Substitutions in a nanobody against an MqsA family antitoxin

The binder covered a surface of a bacterial type II toxin-antitoxin system MqsA family antitoxin made up of an N-terminal loop, neighbouring strands and the start of a helix. All structures and binding outcomes here were computed, not measured.

Target: MKNNYGDCMYCGGHILEKHDRVDYRYHGQLFIMENVPTGICTQCGEKFLTAKISKKLEKEASKCHKPSKMVAIPVISIAA

Starting nanobody: QVQLQESGGGLVQAGGSLRLSCAASGRTDSINIMGWFRQAPGKEREFVAAIFWRGGSTNYADSVKGRFTISRDNAKNTVYLQMNSLKPEDTAVYYCAALAEGYSGYYTPYWGQGTQVTVSS

Structure prediction before any mutation:
Amino acid sequence: MKNNYGDCMYCGGHILEKHDRVDYRYHGQLFIMENVPTGICTQCGEKFLTAKISKKLEKEASKCHKPSKMVAIPVISIAA
Amino acid sequence: QVQLQESGGGLVQAGGSLRLSCAASGRTDSINIMGWFRQAPGKEREFVAAIFWRGGSTNYADSVKGRFTISRDNAKNTVYLQMNSLKPEDTAVYYCAALAEGYSGYYTPYWGQGTQVTVSS
């Protein structure tokens, strides 16, 4: 398997790939994307998404017609 | 959406010098850092040098400090790696890399195709 991240350019630490949940906003709509391959630096904690995965998330959000589930999200208005 | 094109690789004798260039195109306004990695046969890709777009600070792997210098031409969206006092162990494919601001809280790496540097003894 190819390492698509290399070492962290911020701190030189090792980047591990893990599958994570991403709260993804597309054209004003909020999606929860599960099982997303992400990179996380073990030394400084910076997070990475490859261009390939970023394009996949955008594509899935743009054509979402059958989500695996729906969740309710509270909306709270803050008085000025 | 960022494309990177390296140039400047080649064959050089130990003690010699090479300068690598990497031109960025596409959505370059989102680039935060550019730099170089290298991969020798049978080894993992390792960090070489990086330069931050804000402030221009630089970072180098210990194995190249004092021999390699990274610099940037802001007008051309181009970074350079000046490699001096080259050693056979510097032989590798050198990859240009850029980190762009990606989706909120994430950075997106982009990679060039690589350029071969061979240092003969």

Numbering ran sequentially along each chain, without an antibody scheme. Residues are the binder's unless assigned to the target. Each trial was built on the parent, the best design up to that point.

1. With p.Tyr103Ser installed, the binder was predicted to be equivalent to the parent. This CDR3 tyrosine had lain against target Val22, Asp23 and Tyr24 and hydrogen-bonded to the backbone of target Asp23 and Arg25. Serine only grazed target Arg25, so those contacts seemed dispensable here. The parent was kept.

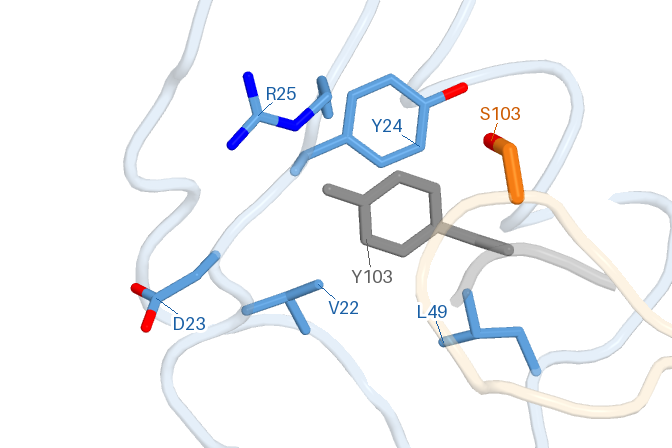
p.Tyr103Ser near target Val22 to Arg25, with the old side chain gray, the new one orange and target residues blue. Each close-up shows one of several predicted models, with close polar atoms joined by dashes; the text goes by what most predictions agree on, which may be fewer bonds.

2. p.Asn32Asp + p.Thr108Lys rendered the binder far less potent in prediction. Asn32 in CDR1 had hydrogen-bonded to target Tyr10, while Thr108 in CDR3 had bonded to the backbone of target Leu49 and touched target Thr50 and Ala51. The variant could not be placed reliably. Either new charge may have been unwelcome at these close contacts.

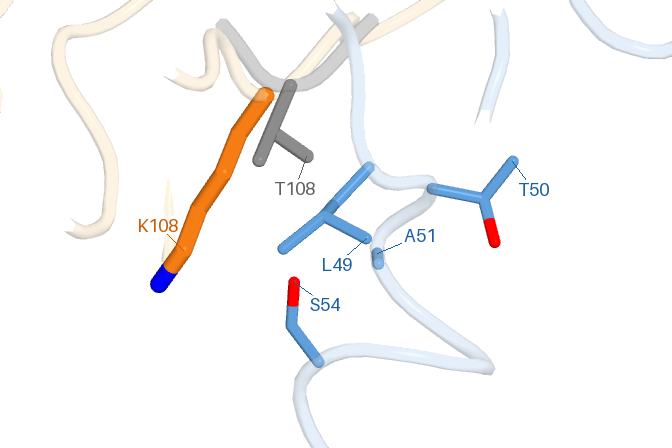
p.Thr108Lys near target Leu49, Thr50, Ala51 and Ser54.

3. Against the parent, p.Ile33Phe + p.Tyr103Ile tied on predicted affinity and was not kept. In CDR1, Phe33 retained target Tyr10 but lost target Met9, which Pro109 and Trp111 now touched. Ile103 gave up the tyrosine's hydrogen bonds and rested against target Tyr24 and Leu49. Hydrophobic contact seemed to have been redistributed without net gain.

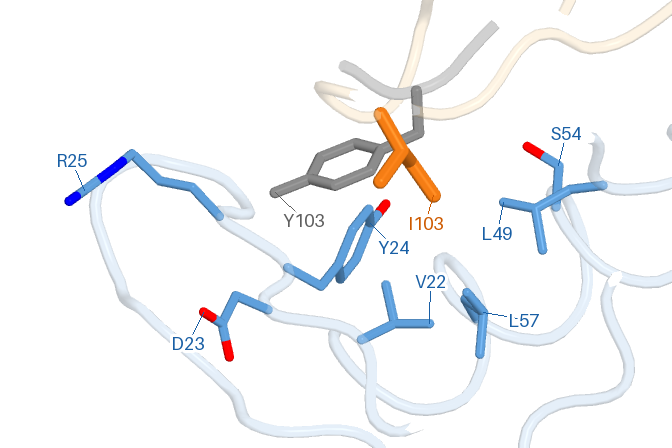
p.Tyr103Ile near target Val22, Tyr24 and Leu49.

4. p.Tyr106His + p.Tyr110Asn greatly destabilized the modelled complex. In CDR3, Tyr106 had spanned target Val22, Thr38 and Lys47 to Leu49, and Tyr110 had covered target Ala51. No dependable pose emerged. Smaller, more polar side chains plausibly covered these largely nonpolar spots poorly, though neither was tested alone.

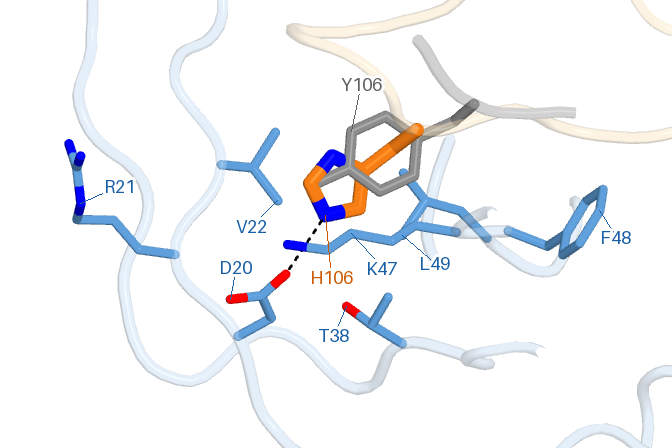
p.Tyr106His near target Val22, Thr38 and Lys47 to Leu49.

5. For target binding, p.Leu99Trp was predicted to be superior to the parent. Leu99 in CDR3 had met target Met9, Tyr10 and Phe48, and the broad indole added target Cys8 and Ile15, probably covering more of this hydrophobic patch. Framework Phe47 also reached target Met9, and Asn59 in CDR2 bonded to that methionine's backbone. This variant became the parent.

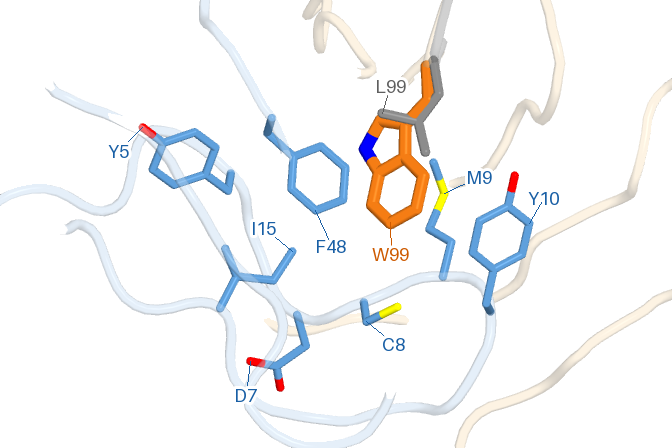
p.Leu99Trp near target Cys8, Met9, Tyr10, Ile15 and Phe48.

6. With p.Tyr106Val + p.Tyr107Ile installed, the binder was predicted to be far inferior. Tyr107 in CDR3 had touched target Tyr10 and Phe48, hydrogen-bonded to the former, and paired backbone to backbone with target Lys47 and Leu49. With its ring and that of Tyr106 both gone, the binder's placement was uncertain. Their joint removal may have cost too much contact in this parent.

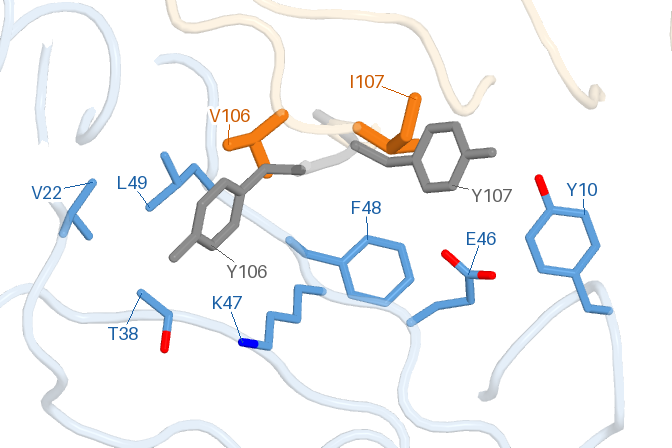
p.Tyr106Val + p.Tyr107Ile, laid onto the parent's pose, near target Tyr10, Val22 and Glu46 to Leu49.

7. p.Ala97Ile + p.Tyr106Gln + p.Tyr107Trp left the binder far less potent in the prediction. Ala97 in CDR3 had only brushed target Met9, while the tyrosines had lain along the target strand around Phe48. No convincing complex formed. Crowding at 97 or 107, or a polar amide at 106, could each have been responsible.

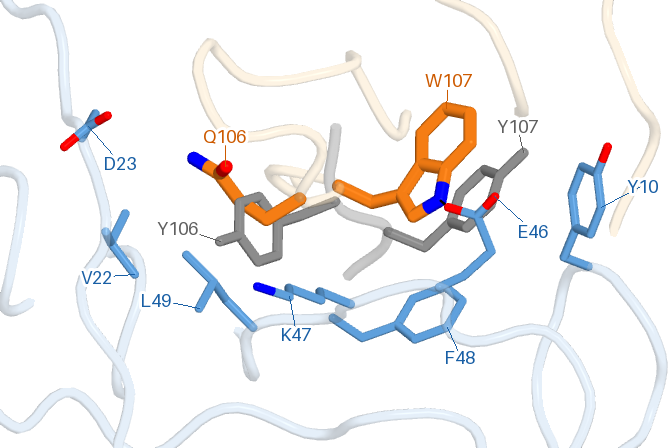
p.Tyr106Gln + p.Tyr107Trp near target Tyr10, Val22 and Lys47 to Leu49.

8. Against the parent, p.Tyr103Ser lost on predicted affinity. Serine shed the tyrosine's contacts with target Val22 to Arg25, apart from a faint touch on target Tyr24. Ser104 bonded to the backbone of target Asp23 and Thr108 to target Ser54, but Trp99 lost target Ile15. The same substitution had been neutral alongside Leu99, so its cost apparently depended on context.

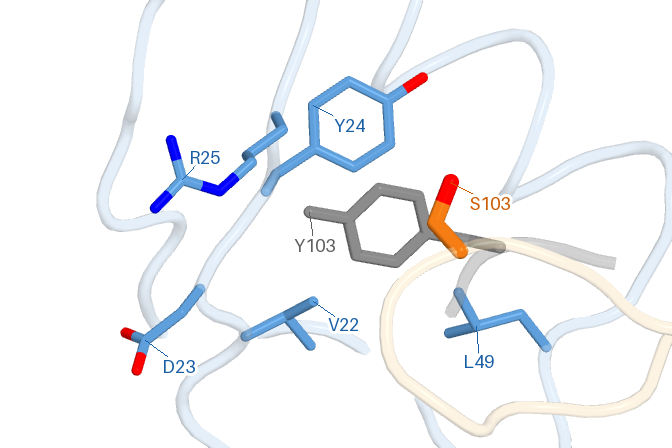
p.Tyr103Ser near target Val22 to Arg25 and Leu49.

9. p.Gly35Thr + p.Tyr106Arg + p.Tyr110Arg was computed to destabilize the complex severely. Gly35 in CDR1 had sat just within reach of target Met9, perhaps leaving little room for threonine. The arginines put charge where rings had covered target Val22, Leu49 and Ala51, near target Lys47. The pose was too uncertain to separate these possibilities.

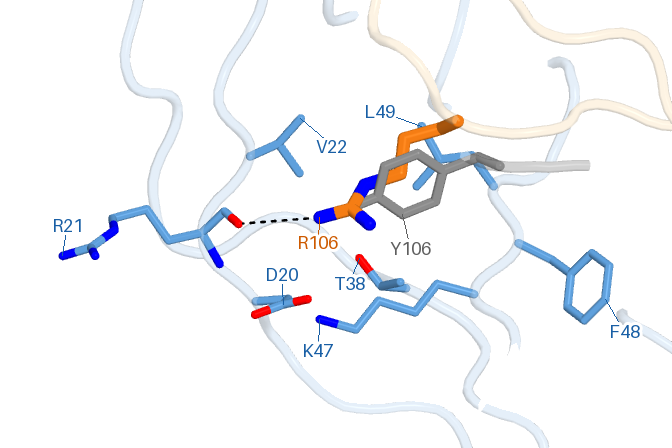
p.Tyr106Arg near target Val22 and Lys47 to Leu49.

10. For target binding, p.Tyr106Trp + p.Thr108Ile + p.Tyr110Leu was predicted to be far inferior to the parent. Tryptophan added bulk beside target Val22, isoleucine removed the hydroxyl near the backbone of target Leu49, and leucine replaced the ring over target Ala51. No reliable arrangement was found, suggesting that hydrophobicity alone was not enough.

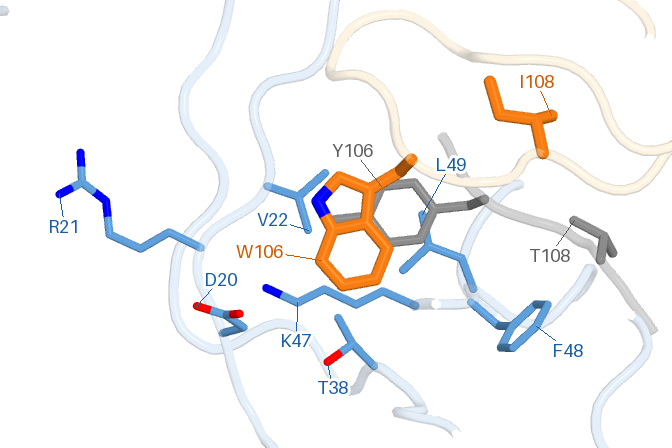
p.Tyr106Trp + p.Thr108Ile near target Val22, Thr38 and Lys47 to Leu49.

11. With p.Tyr103Ser + p.Gly105Tyr installed, the modelled binder proved far inferior and had no well-defined position. Gly105 in CDR3 had only skimmed target Lys47. Since Ser103 alone had cost less in this parent, the new tyrosine probably added harm, through its bulk or by restricting a backbone that needed glycine's flexibility.

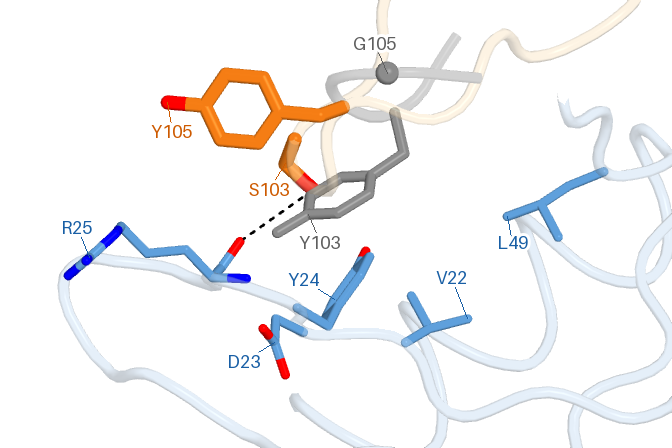
p.Tyr103Ser + p.Gly105Tyr near target Val22 to Arg25 and Leu49.

12. p.Tyr103Gly + p.Tyr106Arg made the binder far less potent in prediction. Both rings had touched target Val22, and between them had reached target Tyr24 and Leu49. The variant found no credible pose. Glycine may have loosened the loop while arginine brought charge to a mostly nonpolar patch.

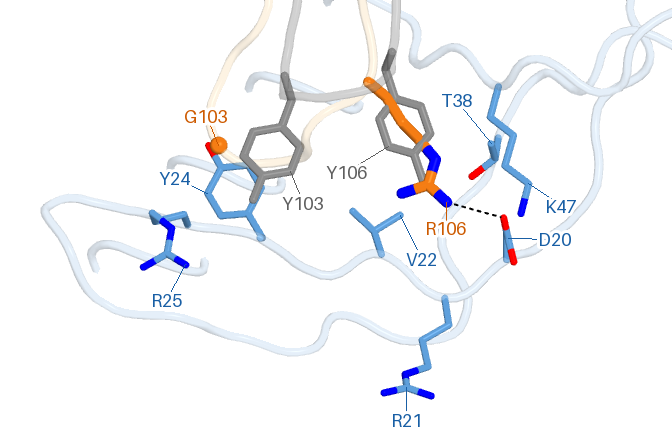
p.Tyr103Gly + p.Tyr106Arg near target Val22, Tyr24, Arg25 and Lys47.

13. Against the parent, p.Ile33Ala + p.Tyr103Ser + p.Pro109Val won on predicted affinity. Ala33 largely withdrew from target Met9 and Tyr10, while Ser103 kept target Tyr24. In CDR3, Pro109 had made only glancing contacts, but valine met target Phe48 and formed backbone hydrogen bonds with target Leu49 and Ala51. Unlike proline, valine has a backbone NH to donate, a plausible but unisolated source of the gain. Arg27 also formed a salt bridge with target Glu58. All three substitutions were carried forward.

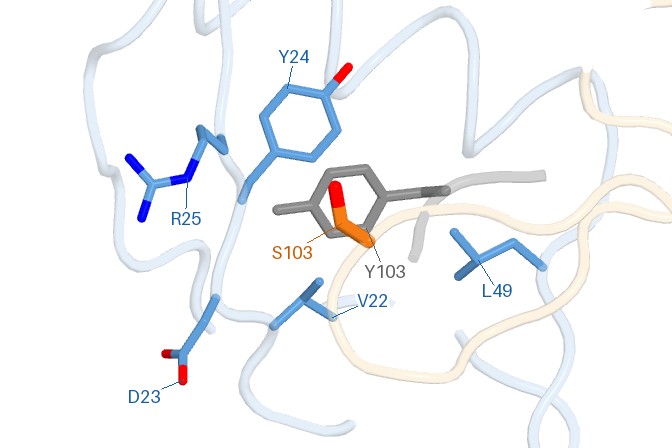
p.Tyr103Ser near target Val22, Asp23, Tyr24 and Arg25.

14. p.Trp99Leu + p.Tyr107Ile stabilized the modelled complex. Trp99 had by now been touching only target Met9 and Phe48, and the restored leucine met target Met9 and Tyr10. Ile107 lost the hydrogen bond to target Tyr10 but lay against target Glu46 and Phe48, preserving the backbone pairing with target Lys47 and Leu49. Framework Phe37 regained target Met9. Isoleucine's preference for strands may have suited the pairing. Both substitutions were kept.

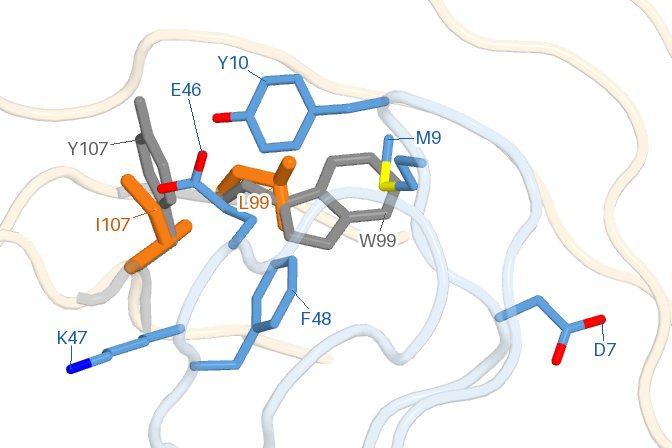
p.Trp99Leu + p.Tyr107Ile near target Met9, Tyr10 and Glu46 to Phe48.

15. For target binding, p.Phe52Leu + p.Tyr106Val was predicted to be superior to the parent, and replaced it. Leu52 in CDR2 still touched target Tyr10. Val106 gave up a hydrogen bond to target Asp20 and contacts with target Val22, Thr38 and Lys47, settling against target Tyr24 and Leu49. Ser104 paired with the backbone of target Arg25, while the Arg27 salt bridge disappeared. Val106 and Ile107 had fared badly together in trial 6, so the intervening changes or Leu52 presumably helped accommodate them.

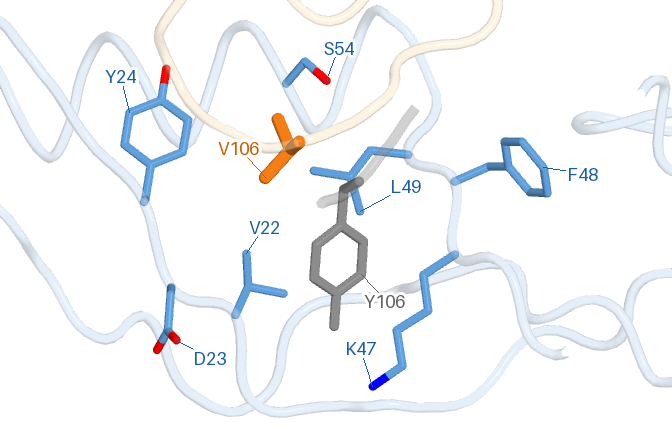
p.Tyr106Val near target Val22, Tyr24, Lys47 and Leu49.

16. With p.Asn32Asp + p.Thr108Glu installed, the binder was predicted to be inferior. Position 32 remained marginal to target Tyr10. Glu108 kept a hydrogen bond to target Ser54 but lost target Ala51, while Ser104 lost its pairing with target Arg25 and Val106 left target Tyr24. The longer, charged side chain may have shifted CDR3, although Asp32 could not be excluded.

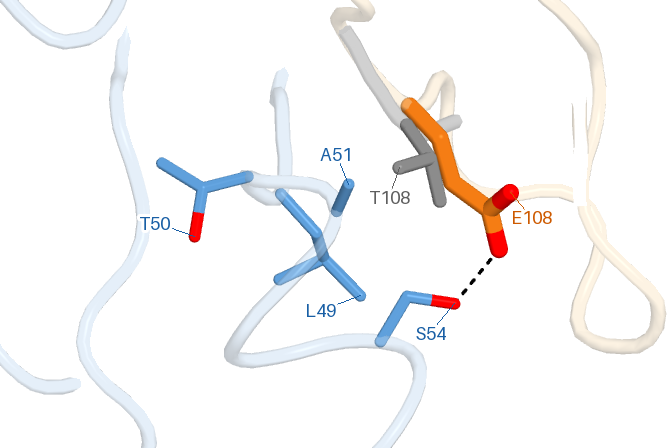
p.Thr108Glu near target Leu49, Ala51 and Ser54.

17. p.Val109Ile rendered the binder neither more nor less potent in prediction, and was not kept. The side chain traded target Phe48 for target Tyr5, and Gln1 gained a hydrogen bond to target Glu58. The backbone bond to target Leu49 survived, suggesting that either branched residue could support it.

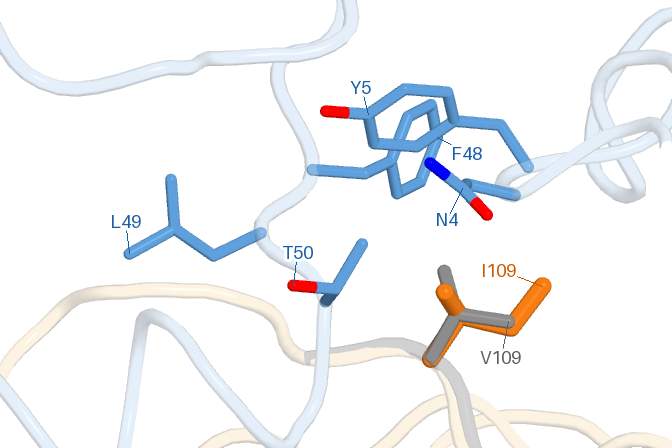
p.Val109Ile near target Tyr5, Phe48 and Leu49.

18. Against the parent, p.Asn32Gly + p.Leu52Val tied on predicted affinity. Glycine gave up a faint contact with target Tyr10, which Val52 still reached. Position 32 apparently contributed little by now, and a smaller aliphatic residue sufficed at 52. The parent was retained.

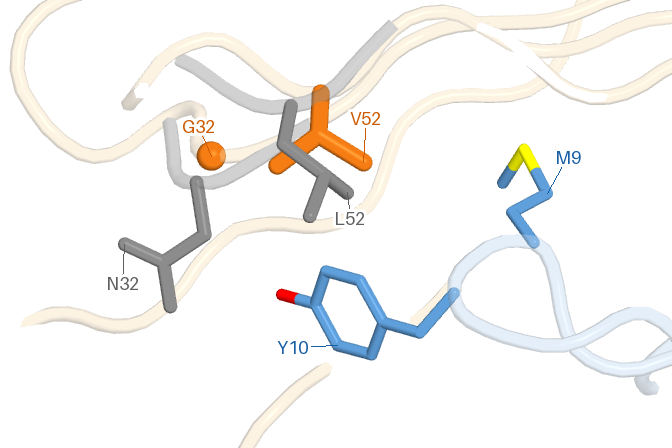
p.Asn32Gly + p.Leu52Val near target Met9 and Tyr10.

19. p.Asn59Thr + p.Ile107Leu destabilized the modelled complex. Asn59 had hydrogen-bonded to the backbone of target Met9 and Tyr10, which the shorter threonine no longer reached. Leu107 kept isoleucine's contacts, but Ser103 took over the target Arg25 pairing from Ser104, and Val106 left target Tyr24. Losing the asparagine's bonds was a plausible cause, though it was not isolated.

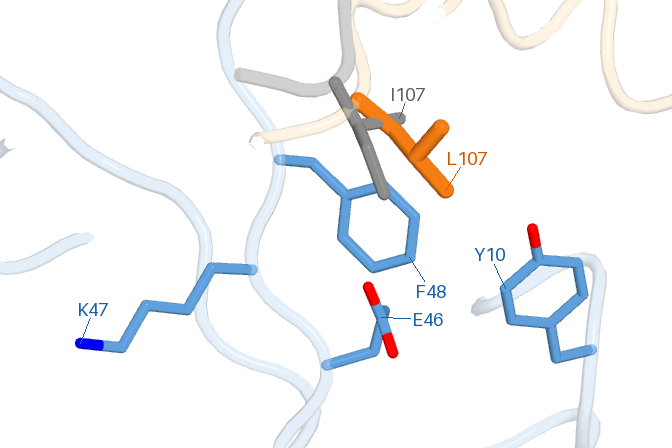
p.Ile107Leu near target Tyr10 and Glu46 to Phe48.

The best design was that of trial 15, carrying p.Ile33Ala + p.Phe52Leu + p.Tyr103Ser + p.Tyr106Val + p.Tyr107Ile + p.Pro109Val. It was predicted to bind far better than the starting nanobody, with a confidently modelled interface.

Final nanobody: QVQLQESGGGLVQAGGSLRLSCAASGRTDSINAMGWFRQAPGKEREFVAAILWRGGSTNYADSVKGRFTISRDNAKNTVYLQMNSLKPEDTAVYYCAALAEGSSGVITVYWGQGTQVTVSS

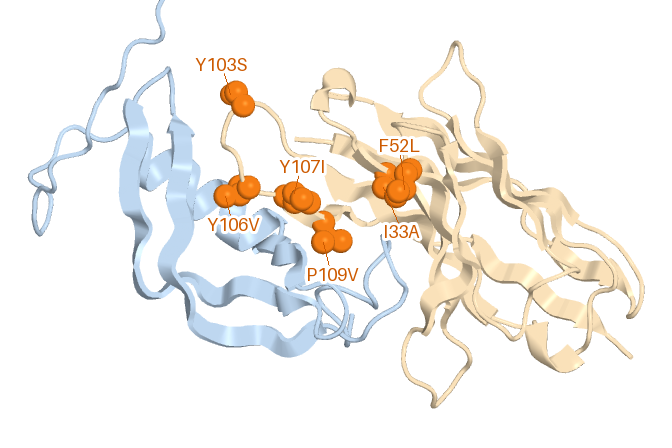
The final complex, with the target pale blue, the binder pale orange and side chains that differ from the start as orange spheres.

The predictions favored hydrophobic cover for target Met9, Tyr10 and Phe48, supplied by Phe37, Ala50, Leu52 and Leu99, with Asn59 bonding to the target loop's backbone and Trp111 lying against target Tyr5 and Gly6. They also favored a CDR3 able to pair with the target's strands: Ser104 with target Arg25, and the branched, nonpolar Ile107 and Val109 with target Leu49. Val106 covered target Tyr24 and Leu49, while the small, polar Thr108 and aromatic Tyr110 met the start of the target helix. Position 103 did not need a ring.

Charge at 106, 108 or 110, polar replacements at 106, bulk at 105 and loss of Asn59 appeared only in variants predicted to bind worse, though always alongside other substitutions. Beyond avoiding those, the predictions favored judging each side chain with its neighbours, since the same residues fared differently in different parents.